Mutating a minibinder against Lon protease

The target is Lon protease from Pseudomonadota, possibly a single domain of it: MNAERSERIEIPALPLRDVVVYPHMVIPLFVGREKSIRCLEAAMDQDKKVLMVAQKDATMDEPGVNDLFSVGTVASILQMLKLPDGTVKVLVEGIQRARITTLADNGEHFSAQAEYLASTSIDEQEQEVMIRTAVNQFDGYIKLNKKIRRKS

The starting binder is: NRYYYRLLLKMLYILLGIAKENGDKKLENDAKQLIREVKKDGERNIFYHMKKFISIIAIAMMRQ

Computed backbone of the complex, before any changes:
């Protein structure tokens, strides 16, 4: 079989409300929805890869297959920690953008068939997202540090 | 690019101070190294350095 180098994959898909993940970014995620936790567990049981895709409406608690955008980012799970309150801290690294060709809900989590998209140079819009992400992460860390100080 | 350079260094020095106060040696070393790299490159590669900044904070947040 001479493949056309079209890399098609089947991968668990994780809906995100308001986080944009780009290739080569290392991002922390804090996951509380049961379906999202099962998605991460399924990925950990396989190759630790998950397709991250934004919700069309960030306020939606239970998005269906039609509520997700069609392009996302394949990421590797670097670290996963289950907390006593049932939430999950996960550290992910973006690998490559991918287009979803088929999205299904298997009753446990979303599963996607997807095709990798070729990388291009960073454009001005991507640069602005990078800067905003850096500032937001910094602010989040500062707030977390203040919370710890108040408890002690 | 000059604004982003100054902003990144300002955030890094604040981050370094917090790392020292909290005894977070990994973050302290990561911040020091990135400060050296940013100063070496100046305004060049600023978005590469922003990606590194995001990463070192993400790793530090996992330790919290």
């Amino acid at each position: 079989m001479n493949a056309e180098r079209s890399e098609r994959i089947e991968i668990p898909a994780l809906p995100l409300r308001d986080v944009v993940v780009y290739p080569h970014m290392v991002i922390p995620l804090f996951v509380g929805r049961e379906k999202s936790i099962r998605c991460l567990e399924a990925a950990m049981d396989q190759d630790k890869k998950v397709l991250m895709v934004a919700q069309k409406d960030a306020t939606m608690d239970e998005p269906g297959v039609n509520d997700l955008f069609s392009v996302g980012t394949v990421a590797s799970i670097l670290q996963m920690l289950k907390l006593p309150d049932g939430t999950v801290k996960v550290l992910v690294e973006g690998i490559q953008r991918a287009r979803i060709t088929t999205l299904a809900d298997n009753g446990e989590h979303f599963s996607a068939q997807a095709e990798y998209l070729a990388s291009t140079s960073i454009d001005e819009q991507e640069q602005e997202v990078m800067i905003r992400t850096a500032v937001n992460q910094f602010d989040g860390y500062i707030k977390l540090n203040k919370k710890i100080r108040r408890k002690s | 690019n000059r604004y982003y350079y100054r902003l990144l260094l300002k955030m890094l020095y604040i981050l370094l101070g917090i790392a020292k106060e909290n005894g977070d040696k990994k973050l302290e070393n990561d911040a020091k190294q990135l400060i050296r790299e940013v100063k070496k490159d100046g305004e060049r590669n600023i978005f590469y350095h922003m990606k590194k900044f995001i990463s070192i904070i993400a790793i530090a947040m996992m330790r919290q």

Every structure and every change in binding described here is computed, not measured.

What happens with lysine in place of the binder's Ile57, which packs against target Gln137, Phe138 and Tyr141? Computed binding goes down sharply, and no reliable pose emerges. A charge is probably hard to bury beside those aromatic rings. The starting design remains the running best.

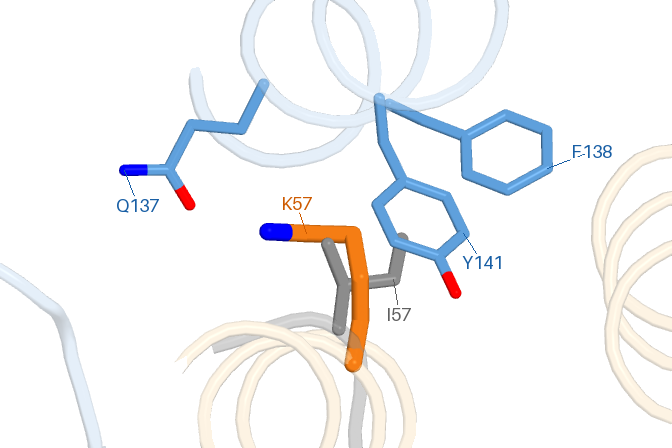
Lysine in place of Ile57 near target Gln137, Phe138 and Tyr141, with the old side chain gray, the new one orange and the target's residues blue. Here and below, any dashes link polar atoms that lie close in one sampled model; the text goes by what most predictions agree on, which may be fewer bonds.

What about aspartate in place of Asn22, which hydrogen-bonds to target Asn145, plus tryptophan in place of Phe47, which touches target Gln127 and Ile131? Predicted binding is about the same, so neither is kept. Asp22 retains the bond and adds a salt bridge to target Arg149, while Trp47 also reaches target Ile122 and Met130. These extra contacts bring no evident gain.

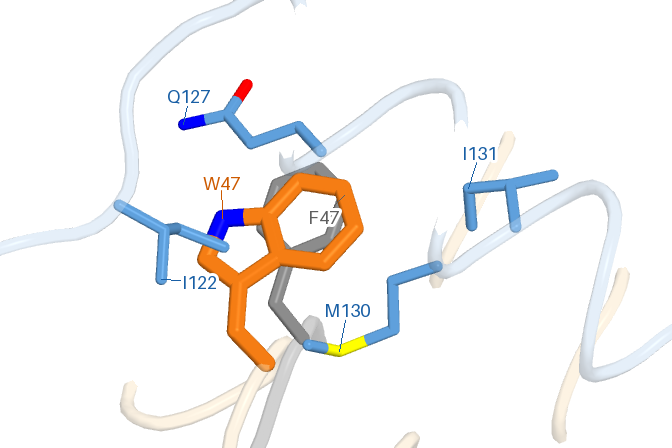
Tryptophan in place of Phe47, with target Ile122, Gln127, Met130 and Ile131.

Binder Phe53 lies against target Ala134 and Phe138, and binder Ala58 against target Val26, Ile27 and Pro28. How does a mutant fare with methionine in place of Phe53 and proline in place of Ala58? The pair is expected to hurt and is dropped. The pose shifts, Met53 misses target Phe138, and Pro58 meets target Tyr141 instead. Proline may distort the binder's third helix, but either mutation could be responsible.

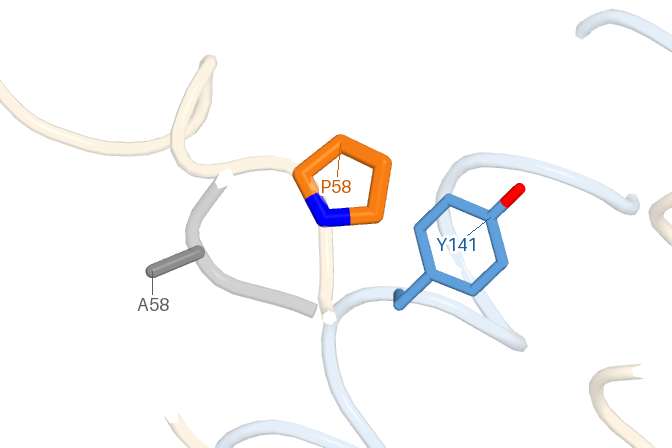
Proline in place of Ala58 near target Tyr141, with the old binder laid onto the new pose.

What does phenylalanine do in place of Met50, which touches target Met130 and Ile131? Computed binding hardly moves, and methionine stays. The ring trades target Met130 for Ala134, apparently exchanging one nonpolar contact for a comparable one.

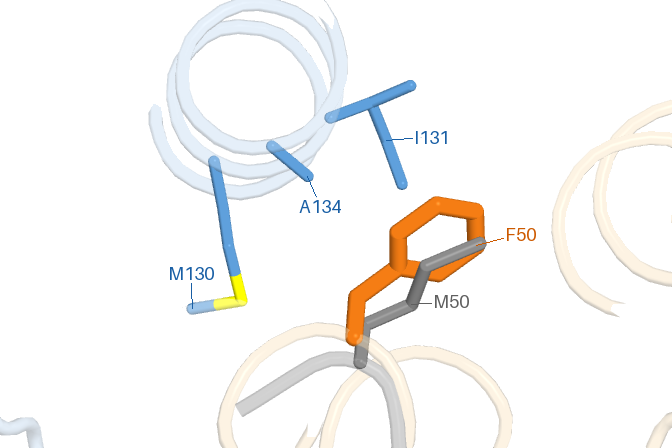
Phenylalanine in place of Met50, with target Met130, Ile131 and Ala134.

Binder Met62 rests on target strand residues Gln79, Lys89, Val90 and Leu91, with a backbone hydrogen bond to Lys89. What follows from phenylalanine in place of Met62? Predicted binding is stronger, making this mutant the running best. Phe62 keeps the same partners and the bond, so the gain may come from a broad, rigid ring covering them more snugly.

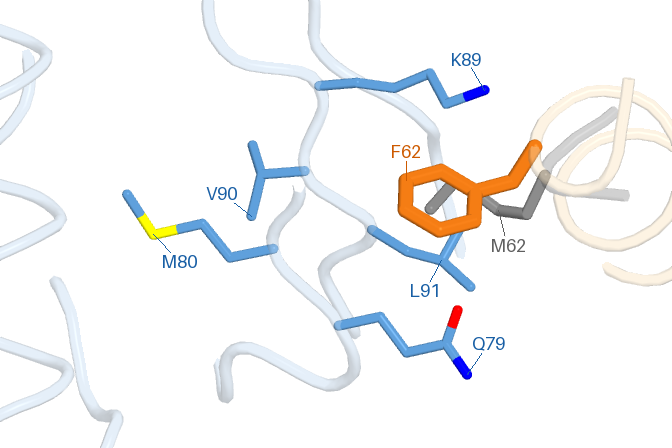
Phenylalanine in place of Met62, with target Gln79, Lys89, Val90 and Leu91.

What comes of histidine in place of Asn45, a loop residue without steady target contact, plus isoleucine in place of Lys51, which touches target Met130 and hydrogen-bonds to the target's Pro23 backbone? The pair is predicted to boost binding, and both are carried forward. His45 makes no lasting contact either, while Ile51 packs against target His24, Met25 and Met130. A nonpolar side chain plausibly suits those methionines, though the two effects are not separated.

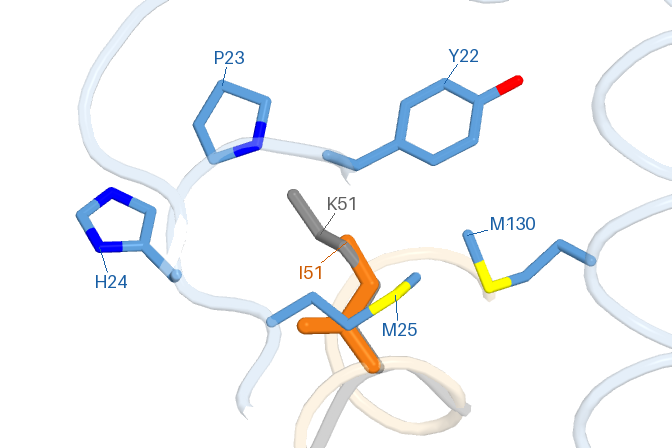
Isoleucine in place of Lys51, with target Pro23, His24, Met25 and Met130.

How does tyrosine fare in place of Phe53, against target Ala134 and Phe138? Computed binding goes down steeply, and the mutant is discarded. Tyr53 keeps both partners, but binder Ile57 loses target Phe138 and binder Ile54 loses a backbone hydrogen bond to target Gln137. The added hydroxyl may crowd a tight, nonpolar site.

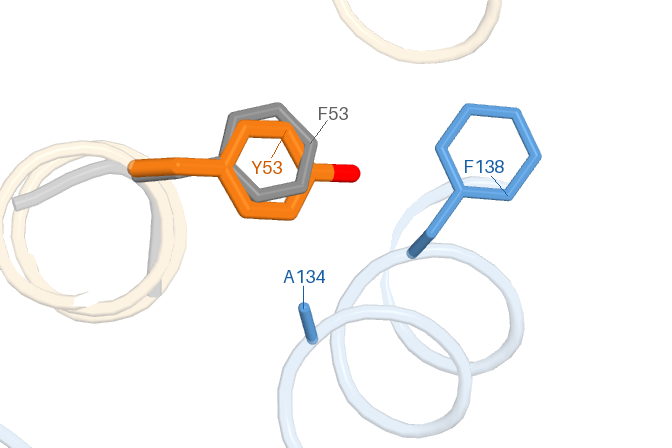
Tyrosine in place of Phe53, with target Ala134 and Phe138.

Binder Phe62 now covers target Gln79, Leu81, Lys89, Val90 and Leu91. What is the effect of isoleucine in place of Phe62? Predicted binding is weaker. Ile62 reaches only Leu91 and loses the backbone bond to Lys89, suggesting that a short, branched side chain cannot span this patch.

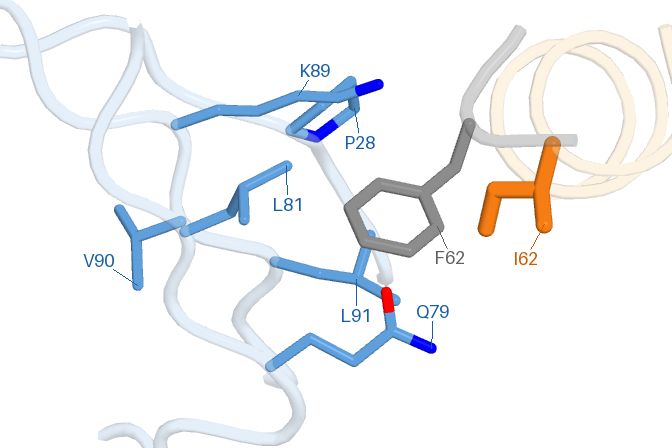
Isoleucine in place of Phe62, with target Gln79, Leu81, Lys89, Val90 and Leu91.

And histidine in place of Phe62, on that same patch? It is predicted to diminish binding greatly, so Phe62 stays. His62 hydrogen-bonds to target Gln79 and touches Leu91, but gives up Leu81, Lys89 and Val90. A smaller, polar ring seems a poor substitute for broad nonpolar coverage.

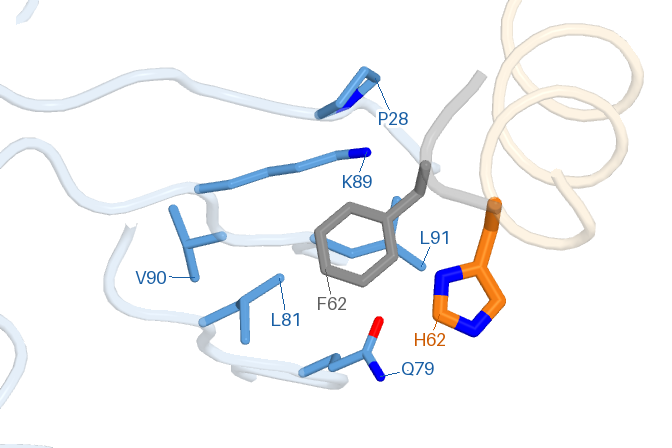
Histidine in place of Phe62, with target Gln79, Leu81, Lys89, Val90 and Leu91.

What happens with leucine in place of Ile51, which contacts target His24, Met25 and Met130? This is expected to hurt, and isoleucine is retained. Leu51 keeps both methionines but misses His24. Since the two side chains are isomers, shape probably matters here as well as hydrophobicity.

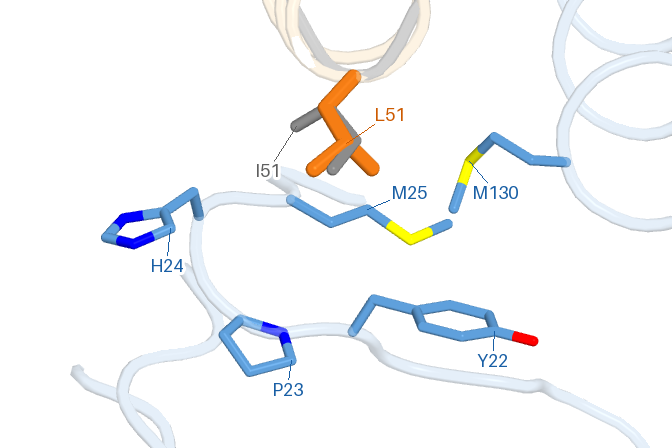
Leucine in place of Ile51, with target His24, Met25 and Met130.

Binder Phe47 now touches target Tyr22, Ile122, Gln127 and Met130, while binder Ala58 sits on target Val26, Ile27 and Pro28. What about methionine in place of Phe47 with asparagine in place of Ala58? Computed binding goes up, giving a new running best. Met47 lies against target Gln127, Met130 and Ile131. Asn58 keeps Pro28 and hydrogen-bonds to both the Val26 backbone and Gln137, linking a target strand and helix. That bridge may help, but neither mutation is tested alone.

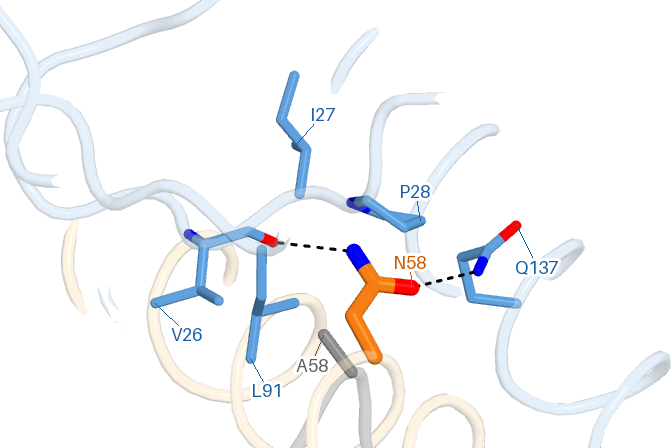
Asparagine in place of Ala58, with target Val26, Ile27, Pro28 and Gln137.

How does the binder respond to phenylalanine in place of Tyr4, which touches target Ile131, plus tryptophan in place of Met61, which touches target Tyr141 and Leu144? Predicted binding is weaker, and both are dropped. Each keeps its partners, and Trp61 adds target Gly140, but binder Ile18, Met50 and Gln64 lose contacts. The bulky indole may disturb nearby packing, although the lost hydroxyl could also matter.

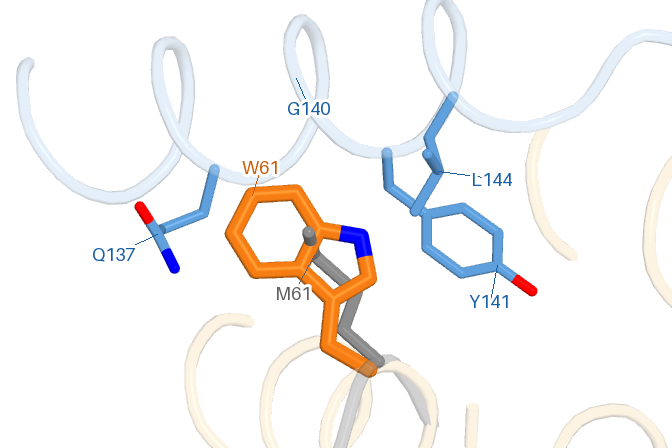
Tryptophan in place of Met61, with target Gly140, Tyr141 and Leu144.

Binder Met11 packs against target Val135 and Phe138, whereas binder Ala60 only grazes target Tyr141. What results from tryptophan in place of Met11 and methionine in place of Ala60? Computed binding goes down heavily, with no dependable pose, and the running best stands. Both side chains grow, so crowding is plausible, but its source is uncertain.

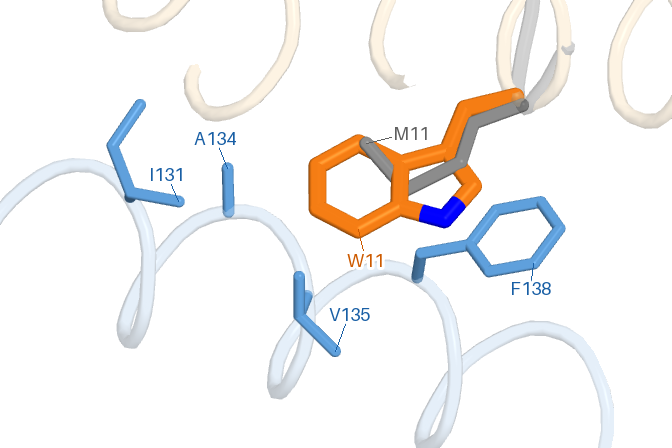
Tryptophan in place of Met11, laid onto the earlier pose, with target Val135 and Phe138.

What about arginine in place of Glu21, now just brushing target Arg149, plus glycine in place of Met50, which touches target Ile131? Predicted binding is far weaker, so neither is adopted. Arg21 finds no stable partner, Gly50 scarcely reaches target Met130, and binder Met47 and Ile51 lose contacts. Glycine probably leaves a gap and loosens the helix, while Arg21 may repel target Arg149.

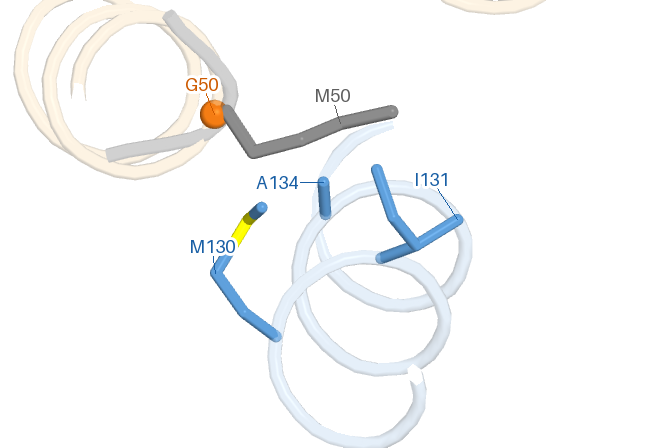
Glycine in place of Met50, with target Met130, Ile131 and Ala134.

What does tryptophan do in place of Gln64, which touches target Leu144? Computed binding is essentially unchanged, and glutamine stays. Trp64 also reaches target Tyr141 and Ile148, but contacts from a possibly mobile chain end may count for little.

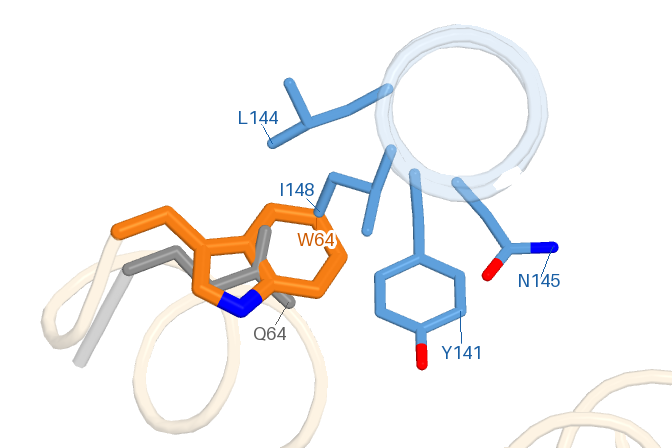
Tryptophan in place of Gln64, with target Tyr141, Leu144 and Ile148.

Binder Ile57 packs against target Gln137 and Phe138, and binder Asn58 bridges target Val26 and Gln137. What follows from valine in place of Ile57 and alanine in place of Asn58? The pair is predicted to diminish binding and is set aside. Val57 trades target Phe138 for Tyr141, and Ala58 touches target Val26, Ile27 and Pro28 without either hydrogen bond. Either loss could explain the decline.

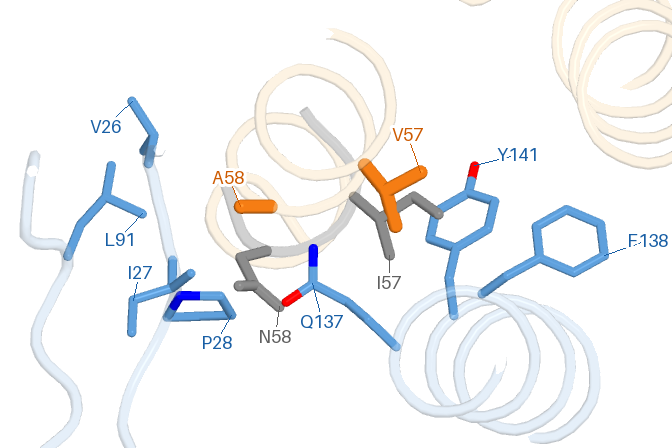
Valine in place of Ile57 and alanine in place of Asn58, with target Val26, Pro28, Gln137, Phe138 and Tyr141.

The best design overall carries His45, Met47, Ile51, Asn58 and Phe62. Its modelled interface is confident, and its predicted binding is far stronger than the starting binder's: NRYYYRLLLKMLYILLGIAKENGDKKLENDAKQLIREVKKDGERHIMYHMIKFISIINIAMFRQ

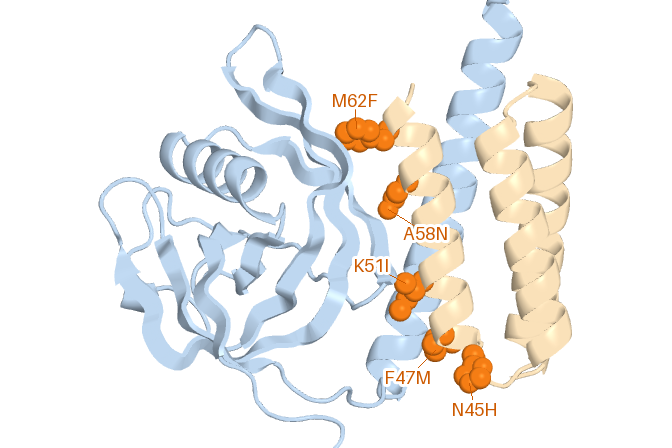
The whole final complex, with the target pale blue, the binder pale orange and side chains that differ from the start as orange spheres.

The predictions favor close nonpolar packing along the target helix bearing Met130, Ile131, Ala134, Phe138 and Tyr141. On the binder, that means phenylalanine at 53, isoleucine at 57, methionine at 11 and methionine or phenylalanine at 50. Toward the target's strands, they favor phenylalanine at binder position 62 and isoleucine at 51, with asparagine at 58, alongside Met47, supplying hydrogen bonds.

They disfavor a lysine at binder position 57, a hydroxyl on the ring at 53, leucine at 51 and short or polar side chains at 62. Glycine at 50, proline at 58 and tryptophan at 11 or 61 are also suspect, though each is seen only with a second mutation. Extra contacts at the edges, from positions 22, 47 and 64, do not in themselves promise stronger predicted binding.